# Nanobody substitutions against a YafQ family toxin

A phenylalanine on a strand near the target's N-terminus marks the middle of this binding site. Other aromatic side chains flank it, and acidic residues on the neighbouring helices edge the patch. The target is a YafQ family toxin from a type II toxin-antitoxin system of Desulfovibrionaceae, and the binder is a nanobody. Nothing here is measured in a lab: every structure and every outcome is a computed prediction.

Target sequence: MRFQFTRRFEQSFKKAHKRGKDIGKLEHIMDCIIQGQPLPPRCRDHLLEGNFKGVRECHVEPDWLLLYFQDADRIVFVDTGTHADLFR

Starting nanobody: QVQLQESGGGLVQAGGSLRLSCAGSGRLSDFLLLAWFRQAPGKEREFVSSIWPRTGRTVYRDSVKGRFTIARDNAANAVYLQMNSLKPEDTAVYYCAAFTGDLGLNYWGQGTQVTVSS

In silico complex, binder last:
């Protein structure tokens, strides 16, 4: 299983950290995804539809989302942020 | 371009210990994630352990929890894997990896062989 991060994800990750968000929560969720372990039910992990085919969304907090792609060969962390930031 | 170099591999009897080191030509604390992977002959490369430089959060594959410890040393610009209570099934080439936010710009060392005899 290969792991990749987008430039957009890195920018959003660093922004969240600089703004005082508890990035340990995000890192924990990502560690679960990397290990192939089930996410906590409160994260409400699910596939997006439409123009986001293949992208999954899960909740770090109620309005703090992680977008990622996963197939048999790789995991790509796409972006993170509020629903408004990601979908406007 | 960052280069990673592993060292510390070798032959050890079951129950023994080894400490792997990974040195980088660039600052390792600037990466998103630092990790160790391993690959046994005829098998896929598999995740062993990772550390998030910003928080120090670590994770381990289940089969190595309690036996392996990942750590980094910012002053030495290195990441380590302490391997205790080694088993024959830990025999593999061990790779250090560093991950960035640029797709395709993940860095890998050339690997160090660990062989655990029964």
């Amino acid at each position: 299983m290969r792991f990749q991060f987008t430039r957009r994800f890195e920018q959003s990750f660093k922004k969240a950290h600089k703004r005082g968000k508890d990035i340990g929560k995000l890192e924990h969720i990502m560690d679960c995804i990397i290990q192939g372990q089930p996410l906590p039910p409160r994260c409400r992990d699910h596939l997006l539809e439409g123009n986001f085919k293949g992208v999954r969304e899960c909740h770090v907090e109620p309005d703090w989302l992680l977008l990622y792609f996963q197939d048999a060969d790789r995991i790509v962390f796409v972006d993170t942020g509020t629903h408004a930031d990601l979908f406007r | 371009q960052v280069q990673l170099q592993e060292s510390g591999g070798g032959l050890v009897q079951a129950g023994g210990s080894l400490r792997l080191s990974c040195a980088g030509s660039g600052r390792l604390s600037d990466f998103l994630l630092l990790a160790w992977f391993r690959q046994a002959p005829g098998k896929e490369r598999e995740f062993v352990s990772s550390i998030w430089p910003r928080t120090g959060r670590t994770v381990y594959r289940d089969s190595v929890k309690g036996r392996f410890t990942i750590a980094r040393d910012n002053a030495a610009n290195a990441v380590y894997l302490q391997m205790n209570s080694l088993k024959p099934e830990d025999t593999a080439v061990y790779y250090c990896a560093a991950f960035t936010g640029d797709l395709g710009l993940n860095y890998w060392g050339q690997g160090t062989q660990v062989t655990v005899s029964s």

Numbering runs sequentially along each chain and follows no antibody scheme. The central phenylalanine is the target's F5, with F3 on the same strand and F13 on a helix. All substitutions are in the nanobody, and each mutant is made from, and compared with, the current lead, meaning the best design so far.

## T55K

The T55K mutant comes out far behind the starting design in the prediction. In CDR2, T55 rests against the target's I23 and hydrogen-bonds to its E27. Lysine might seem a natural partner for that glutamate, but the mutant has no reliable modelled pose. The long side chain may simply not fit where threonine does.

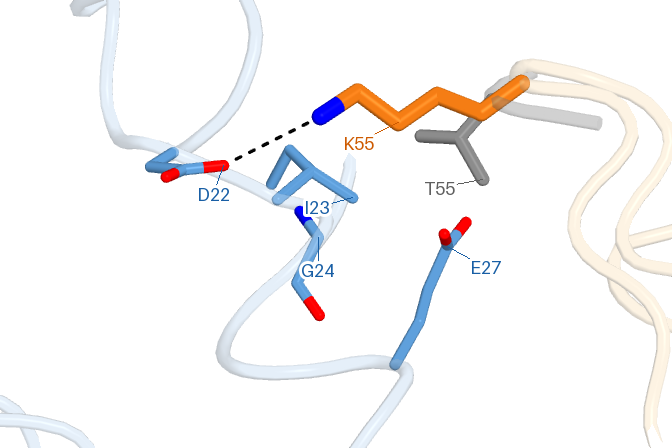
T55K near target residues D22, I23, G24 and E27, with the old side chain in gray, the new one in orange and the target's residues in blue. The close-ups each come from a single predicted structure, whose polar contacts are dashed; some don't hold up in repeat predictions, and the text doesn't count them.

## R54L

With R54L, the design moves ahead in the prediction and becomes the current lead. R54 in CDR2 lies against the target's F13, H17 and I23, but brings its positive charge close to the target's K14. Leucine keeps that packing without the charge, which probably explains the gain. Nearby, the nanobody's W52 now reaches the target's F13, while T55 loses touch with I23.

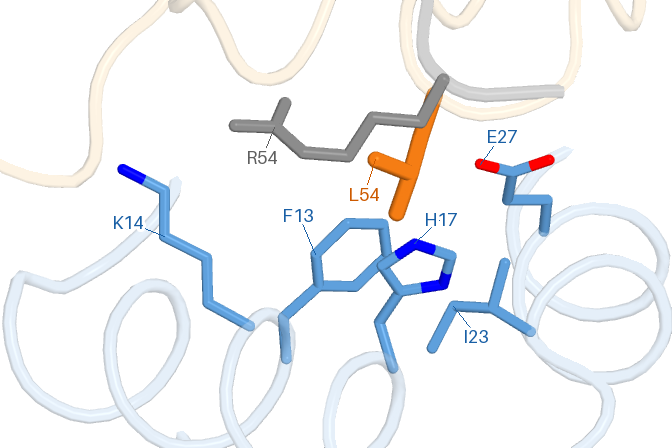
R54L with target residues F13, K14, H17, I23 and E27.

## L33V

L33V puts the mutant far behind. In the current lead, L33 of CDR1 touches both F3 and F5 on the target's strand, whereas the shorter valine reaches only F5. Contacts also shift elsewhere, with the nanobody's L54 leaving the target's I23. Lost reach may contribute, as may valine's branch next to the backbone.

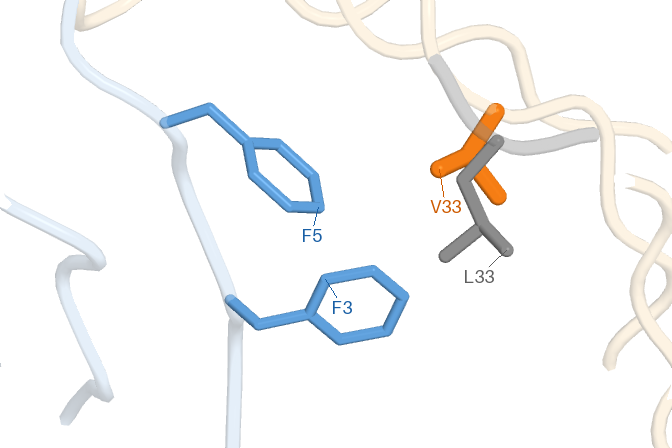
L33V with target residues F3 and F5.

## L33I

The L33I mutant also lands far behind in the prediction. Isoleucine still touches the target's F3 and F5, so the contacts do not explain the drop. Like valine, it branches at the beta carbon, which suggests that leucine's shape matters beyond its hydrophobicity.

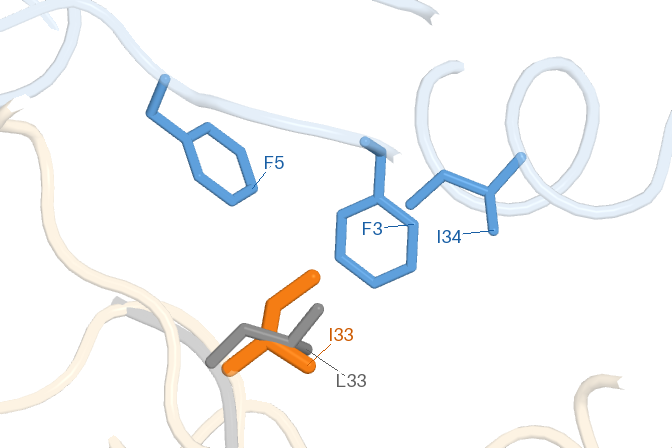
L33I with target residues F3, F5 and I34.

## T100L

T100L comes out level with the current lead and is not kept. Threonine and leucine at this CDR3 position both only graze the target's F5 and E10. Further along the loop, D102 and L103 gain backbone hydrogen bonds to the target's F5 and Q4, with no net predicted benefit.

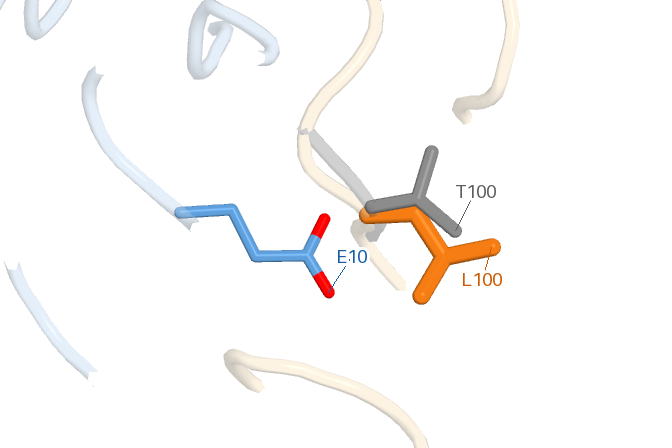
T100L beside target residue E10.

## T55Y

The prediction places T55Y far behind. Tyrosine lies against the target's I23 and E27 but lacks threonine's hydrogen bond to E27, and the neighbouring L54 loses its contact with I23. Taken with the lysine mutant, this suggests that position 55 suits a small hydrogen-bond donor.

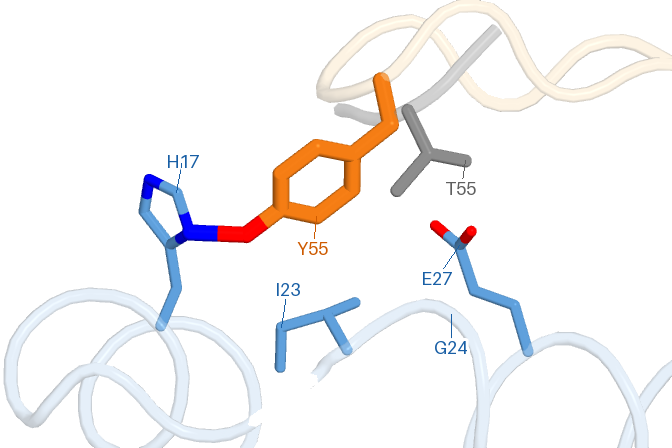
T55Y with target residues H17, I23, G24 and E27.

## L54D

L54D falls far behind, and no trustworthy pose emerges. Leucine sits against the target's F13, H17 and I23. Aspartate would bring a negative charge to this largely nonpolar spot, close to the target's E27, and both desolvation and repulsion could count against it.

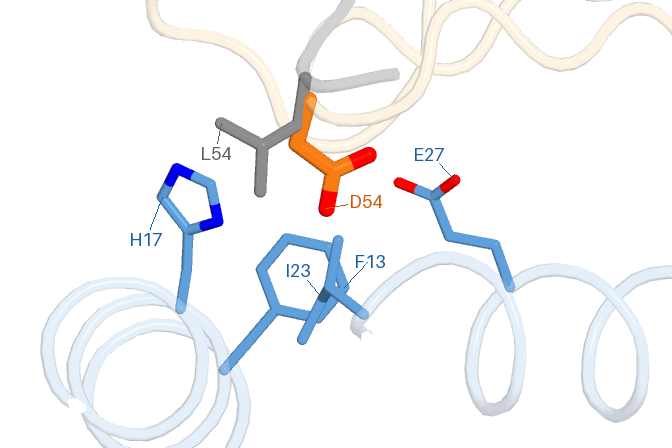
L54D, laid onto the earlier design's pose, with target residues F13, H17, I23 and E27.

## F99K

F99K comes out behind in the prediction. F99 in CDR3 lies against the target's F3 and F5. Lysine keeps both contacts and adds a hydrogen bond to the F3 backbone, but the nanobody's framework residue F37 no longer touches F3. A flexible, charged chain is probably a poorer partner than a ring for these phenylalanines.

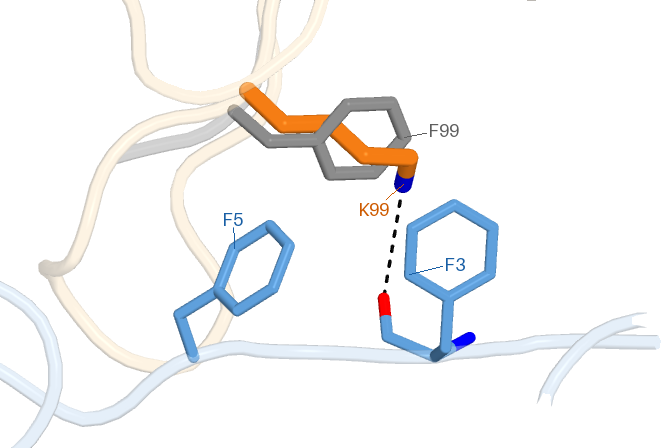
F99K with target residues F3 and F5.

## L32F

Substituting L32F leaves the design far behind. L32 in CDR1 nestles among the target's F5, E10 and F13. Phenylalanine keeps those contacts and also reaches the target's F9, while the nanobody's L54 loses I23. The ring may be too bulky for the space, so touching more of the target need not mean a better fit.

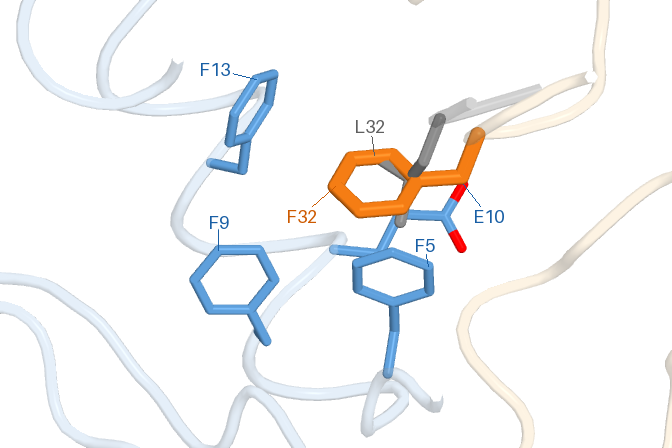
L32F with target residues F5, F9, E10 and F13.

## L54S

For L54S, the prediction is about even, and leucine stays. Serine retains contact with the target's F13, gives up H17 and I23, and hydrogen-bonds to E27. That bond may offset the lost packing. Position 54 evidently need not be hydrophobic: what separates leucine and serine from the less favoured arginine and aspartate is the absence of charge.

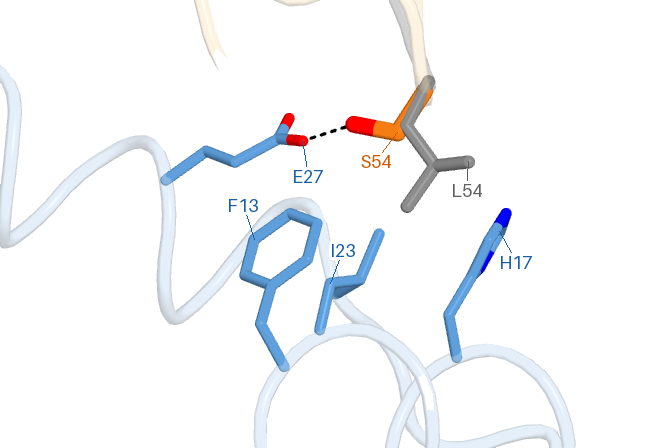
L54S with target residues F13, H17, I23 and E27.

## D30S and L32E

Together, D30S and L32E come out far behind, without a dependable pose. In CDR1, D30 only brushes the target's E10 and K14, while L32 sits against F5, E10 and F13. A glutamate among aromatic rings and beside another glutamate is the likelier cause, though the two substitutions are not tested separately.

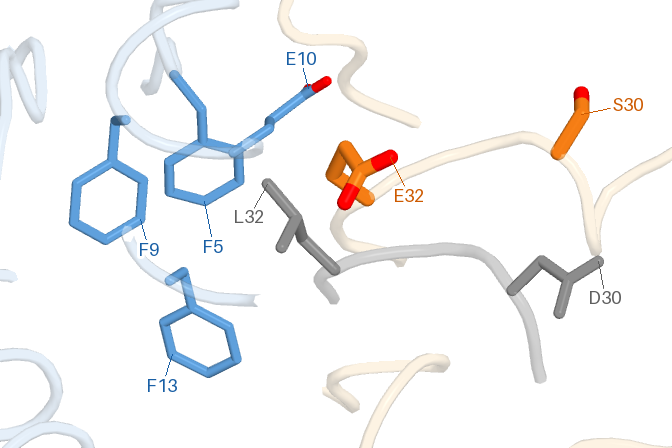
L32E, from the mutant that also carries D30S, with target residues F5, F9, E10 and F13.

## L54V and T55D

The mutant combining L54V and T55D trails far behind in the prediction. Valine keeps the target's F13 and H17 but misses I23. Aspartate replaces threonine's hydrogen bond to the target's E27 with a negative charge close to that glutamate. Repulsion is a plausible reason, although this pair alone cannot assign the loss.

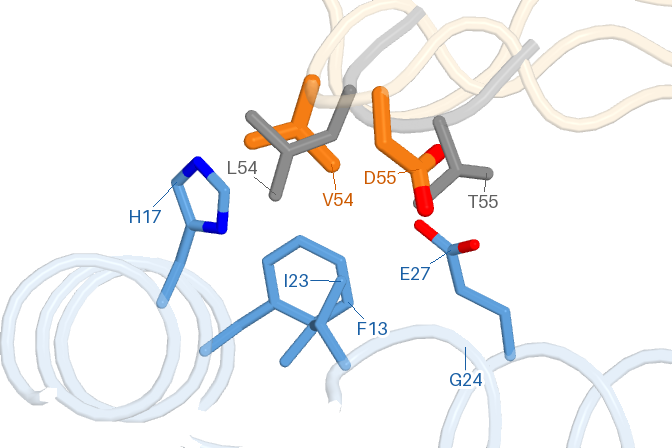
L54V and T55D with target residues F13, H17, I23, G24 and E27.

## G101K

G101K drops the design far behind. G101 in CDR3 uses its backbone to hydrogen-bond with the target's R7 backbone and with E10. With lysine, the complex cannot be modelled with confidence. The loop may need glycine's flexibility or its close approach, and lysine would also add positive charge near the target's R7.

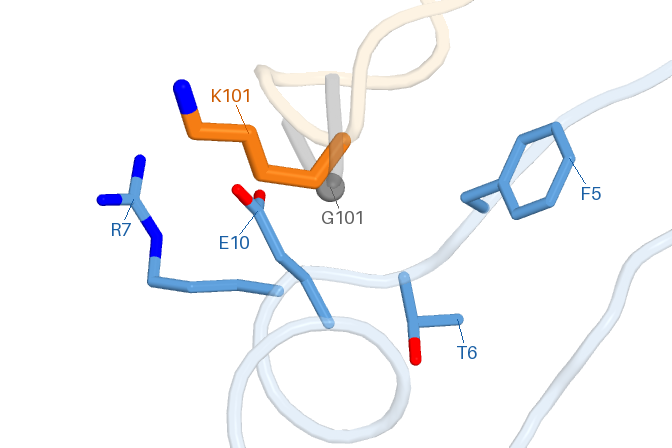
G101K with target residues F5, T6, R7 and E10.

## F31A and F99Y

F31A with F99Y comes out ahead in the prediction, and both pass into the current lead. Position 31 in CDR1 has no persistent contact with the target before or after. Y99 keeps an aromatic ring against the target's F3 and F5, and the nanobody's L103 gains contact with T6. These modest changes do not clearly explain the gain, and neither substitution can be credited alone.

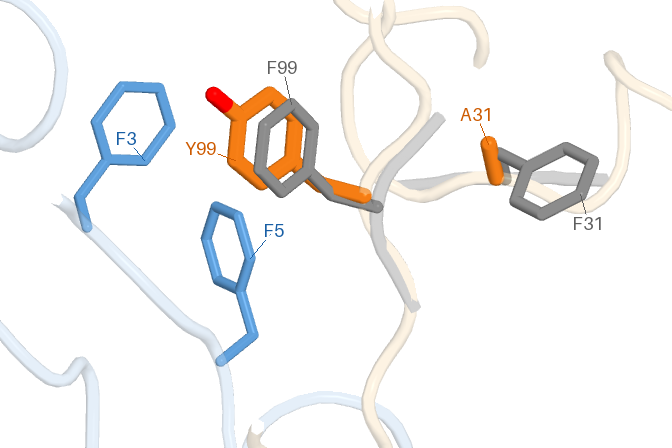
F99Y, from the mutant that also carries F31A, with target residues F3 and F5.

## L32T and R57Y

Pairing L32T with R57Y sends the mutant far behind, with no convincing pose. In the current lead, L32 meets the target's F5, E10 and F13, while R57 in CDR2 lies along E27 and H28 and hydrogen-bonds to the G24 backbone. Threonine offers less nonpolar surface, and tyrosine removes a positive charge beside an acidic helix. Either could be responsible.

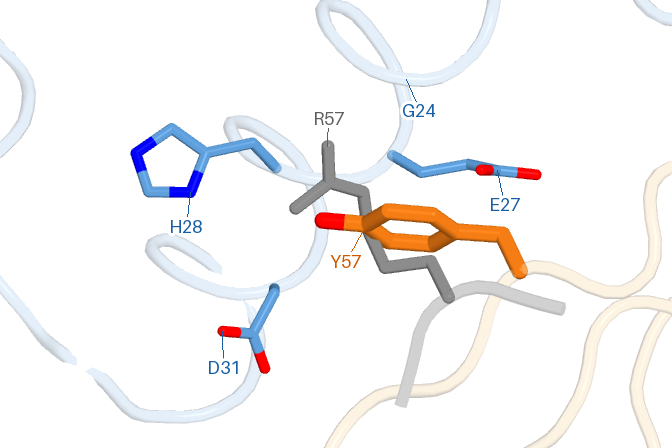
R57Y with target residues G24, E27, H28 and D31.

## R57L and T100D

R57L plus T100D also ends up far behind. L57 still touches the target's E27 but loses H28 and the hydrogen bond to G24. D100 remains at the fringe, though it places an acid near the target's E10. Losing arginine is a plausible cause, but both mutants that replace it carry a second substitution.

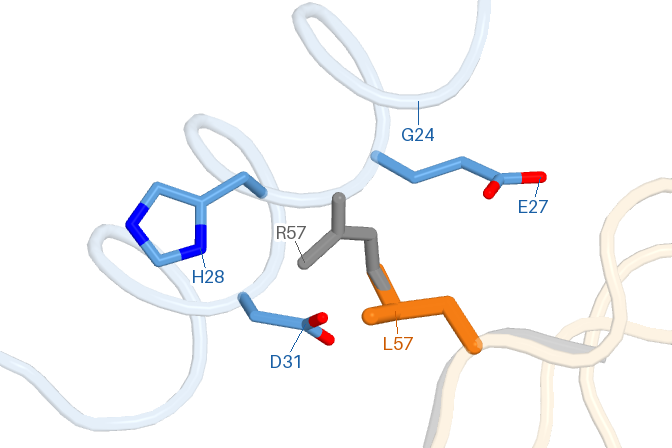
R57L with target residues G24, E27, H28 and D31.

## S50T and L54V

With S50T and L54V, the prediction hardly moves, and neither is kept. Serine and threonine at position 50 in CDR2 both just skim the target's D31. Valine here preserves leucine's contacts with the target's F13, H17 and I23. Its apparent tolerance points to T55D as the main problem in the earlier pair, although the backgrounds differ.

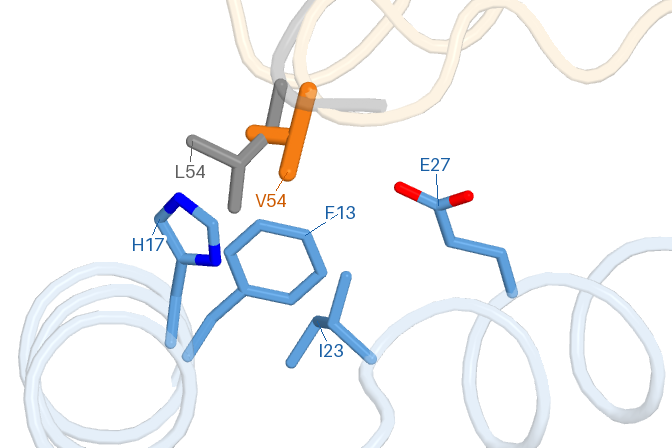
L54V with target residues F13, H17, I23 and E27.

## L103I

The L103I mutant finishes level with the current lead, which keeps leucine. L103 in CDR3 rests on the target's Q4 and T6, while isoleucine makes only glancing contact with F5 and T6. This packing seems to contribute little, in contrast to position 33, where the same exchange is costly.

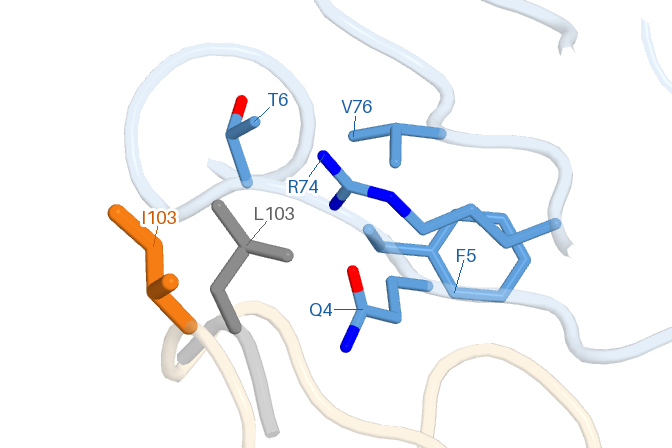
L103I with target residues Q4, F5, T6, R74 and V76.

## D102G

D102G pulls ahead in the prediction and is carried forward. D102 in CDR3 forms a salt bridge with the target's R7. Glycine gives that up and makes a backbone-to-backbone hydrogen bond with the target's F5. The nanobody's G101 loses its backbone bond to R7 and L103 leaves T6, while framework residue F47 gains the target's Q35. Glycine may let the loop settle more comfortably along the strand, outweighing the lost salt bridge.

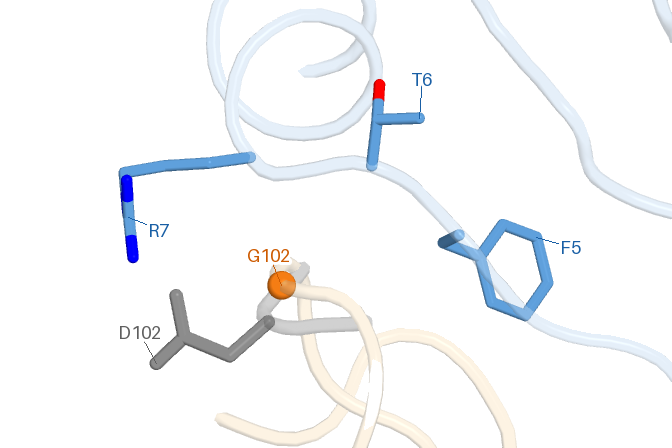
D102G with target residues F5, T6 and R7.

## What the target wants from a binder

The best design overall carries F31A, R54L, F99Y and D102G. It comes out far ahead of the starting nanobody in the prediction, and its interface is modelled with confidence.

Final nanobody: QVQLQESGGGLVQAGGSLRLSCAGSGRLSDALLLAWFRQAPGKEREFVSSIWPLTGRTVYRDSVKGRFTIARDNAANAVYLQMNSLKPEDTAVYYCAAYTGGLGLNYWGQGTQVTVSS

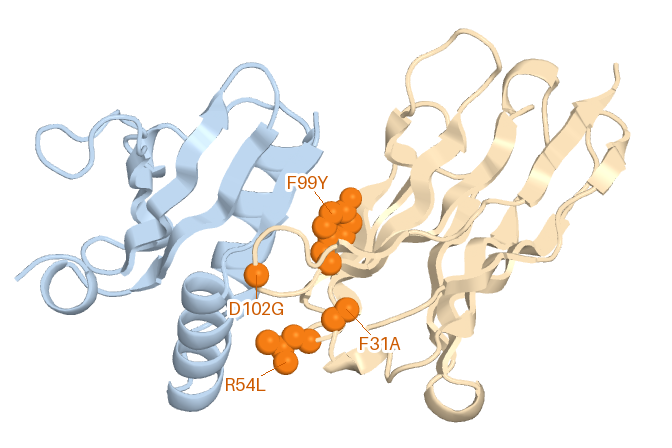
The whole final complex, with the target in pale blue, the nanobody in pale orange and the side chains that differ from the start as orange spheres.

The predictions favor closely fitted nonpolar side chains over the target's F3, F5 and F13. On the nanobody, that means leucine at 32 and 33 and an aromatic ring at 99. W52, which no mutant alters, spans the target's F5, F13, E27 and M30 and hydrogen-bonds to D31. Avoid beta-branching at 33, phenylalanine at 32 and lysine at 99.

Along the target's helices, the predictions favor an uncharged residue at nanobody position 54, where leucine, serine and probably valine serve similarly. Position 55 suits threonine, whose hydroxyl bonds to the target's E27, and large or charged replacements fare badly. Arginine at 57 is worth keeping, though that evidence comes only from paired substitutions.

At the target's strand, the predictions favor a CDR3 that approaches with its backbone, with glycine preferred to lysine at 101 and to aspartate at 102. Nanobody positions 50, 100 and 103 appear to accept the neutral substitutions tried. Across the site, fit and well-placed hydrogen bonds appear to count for more than added bulk or a nearby opposite charge.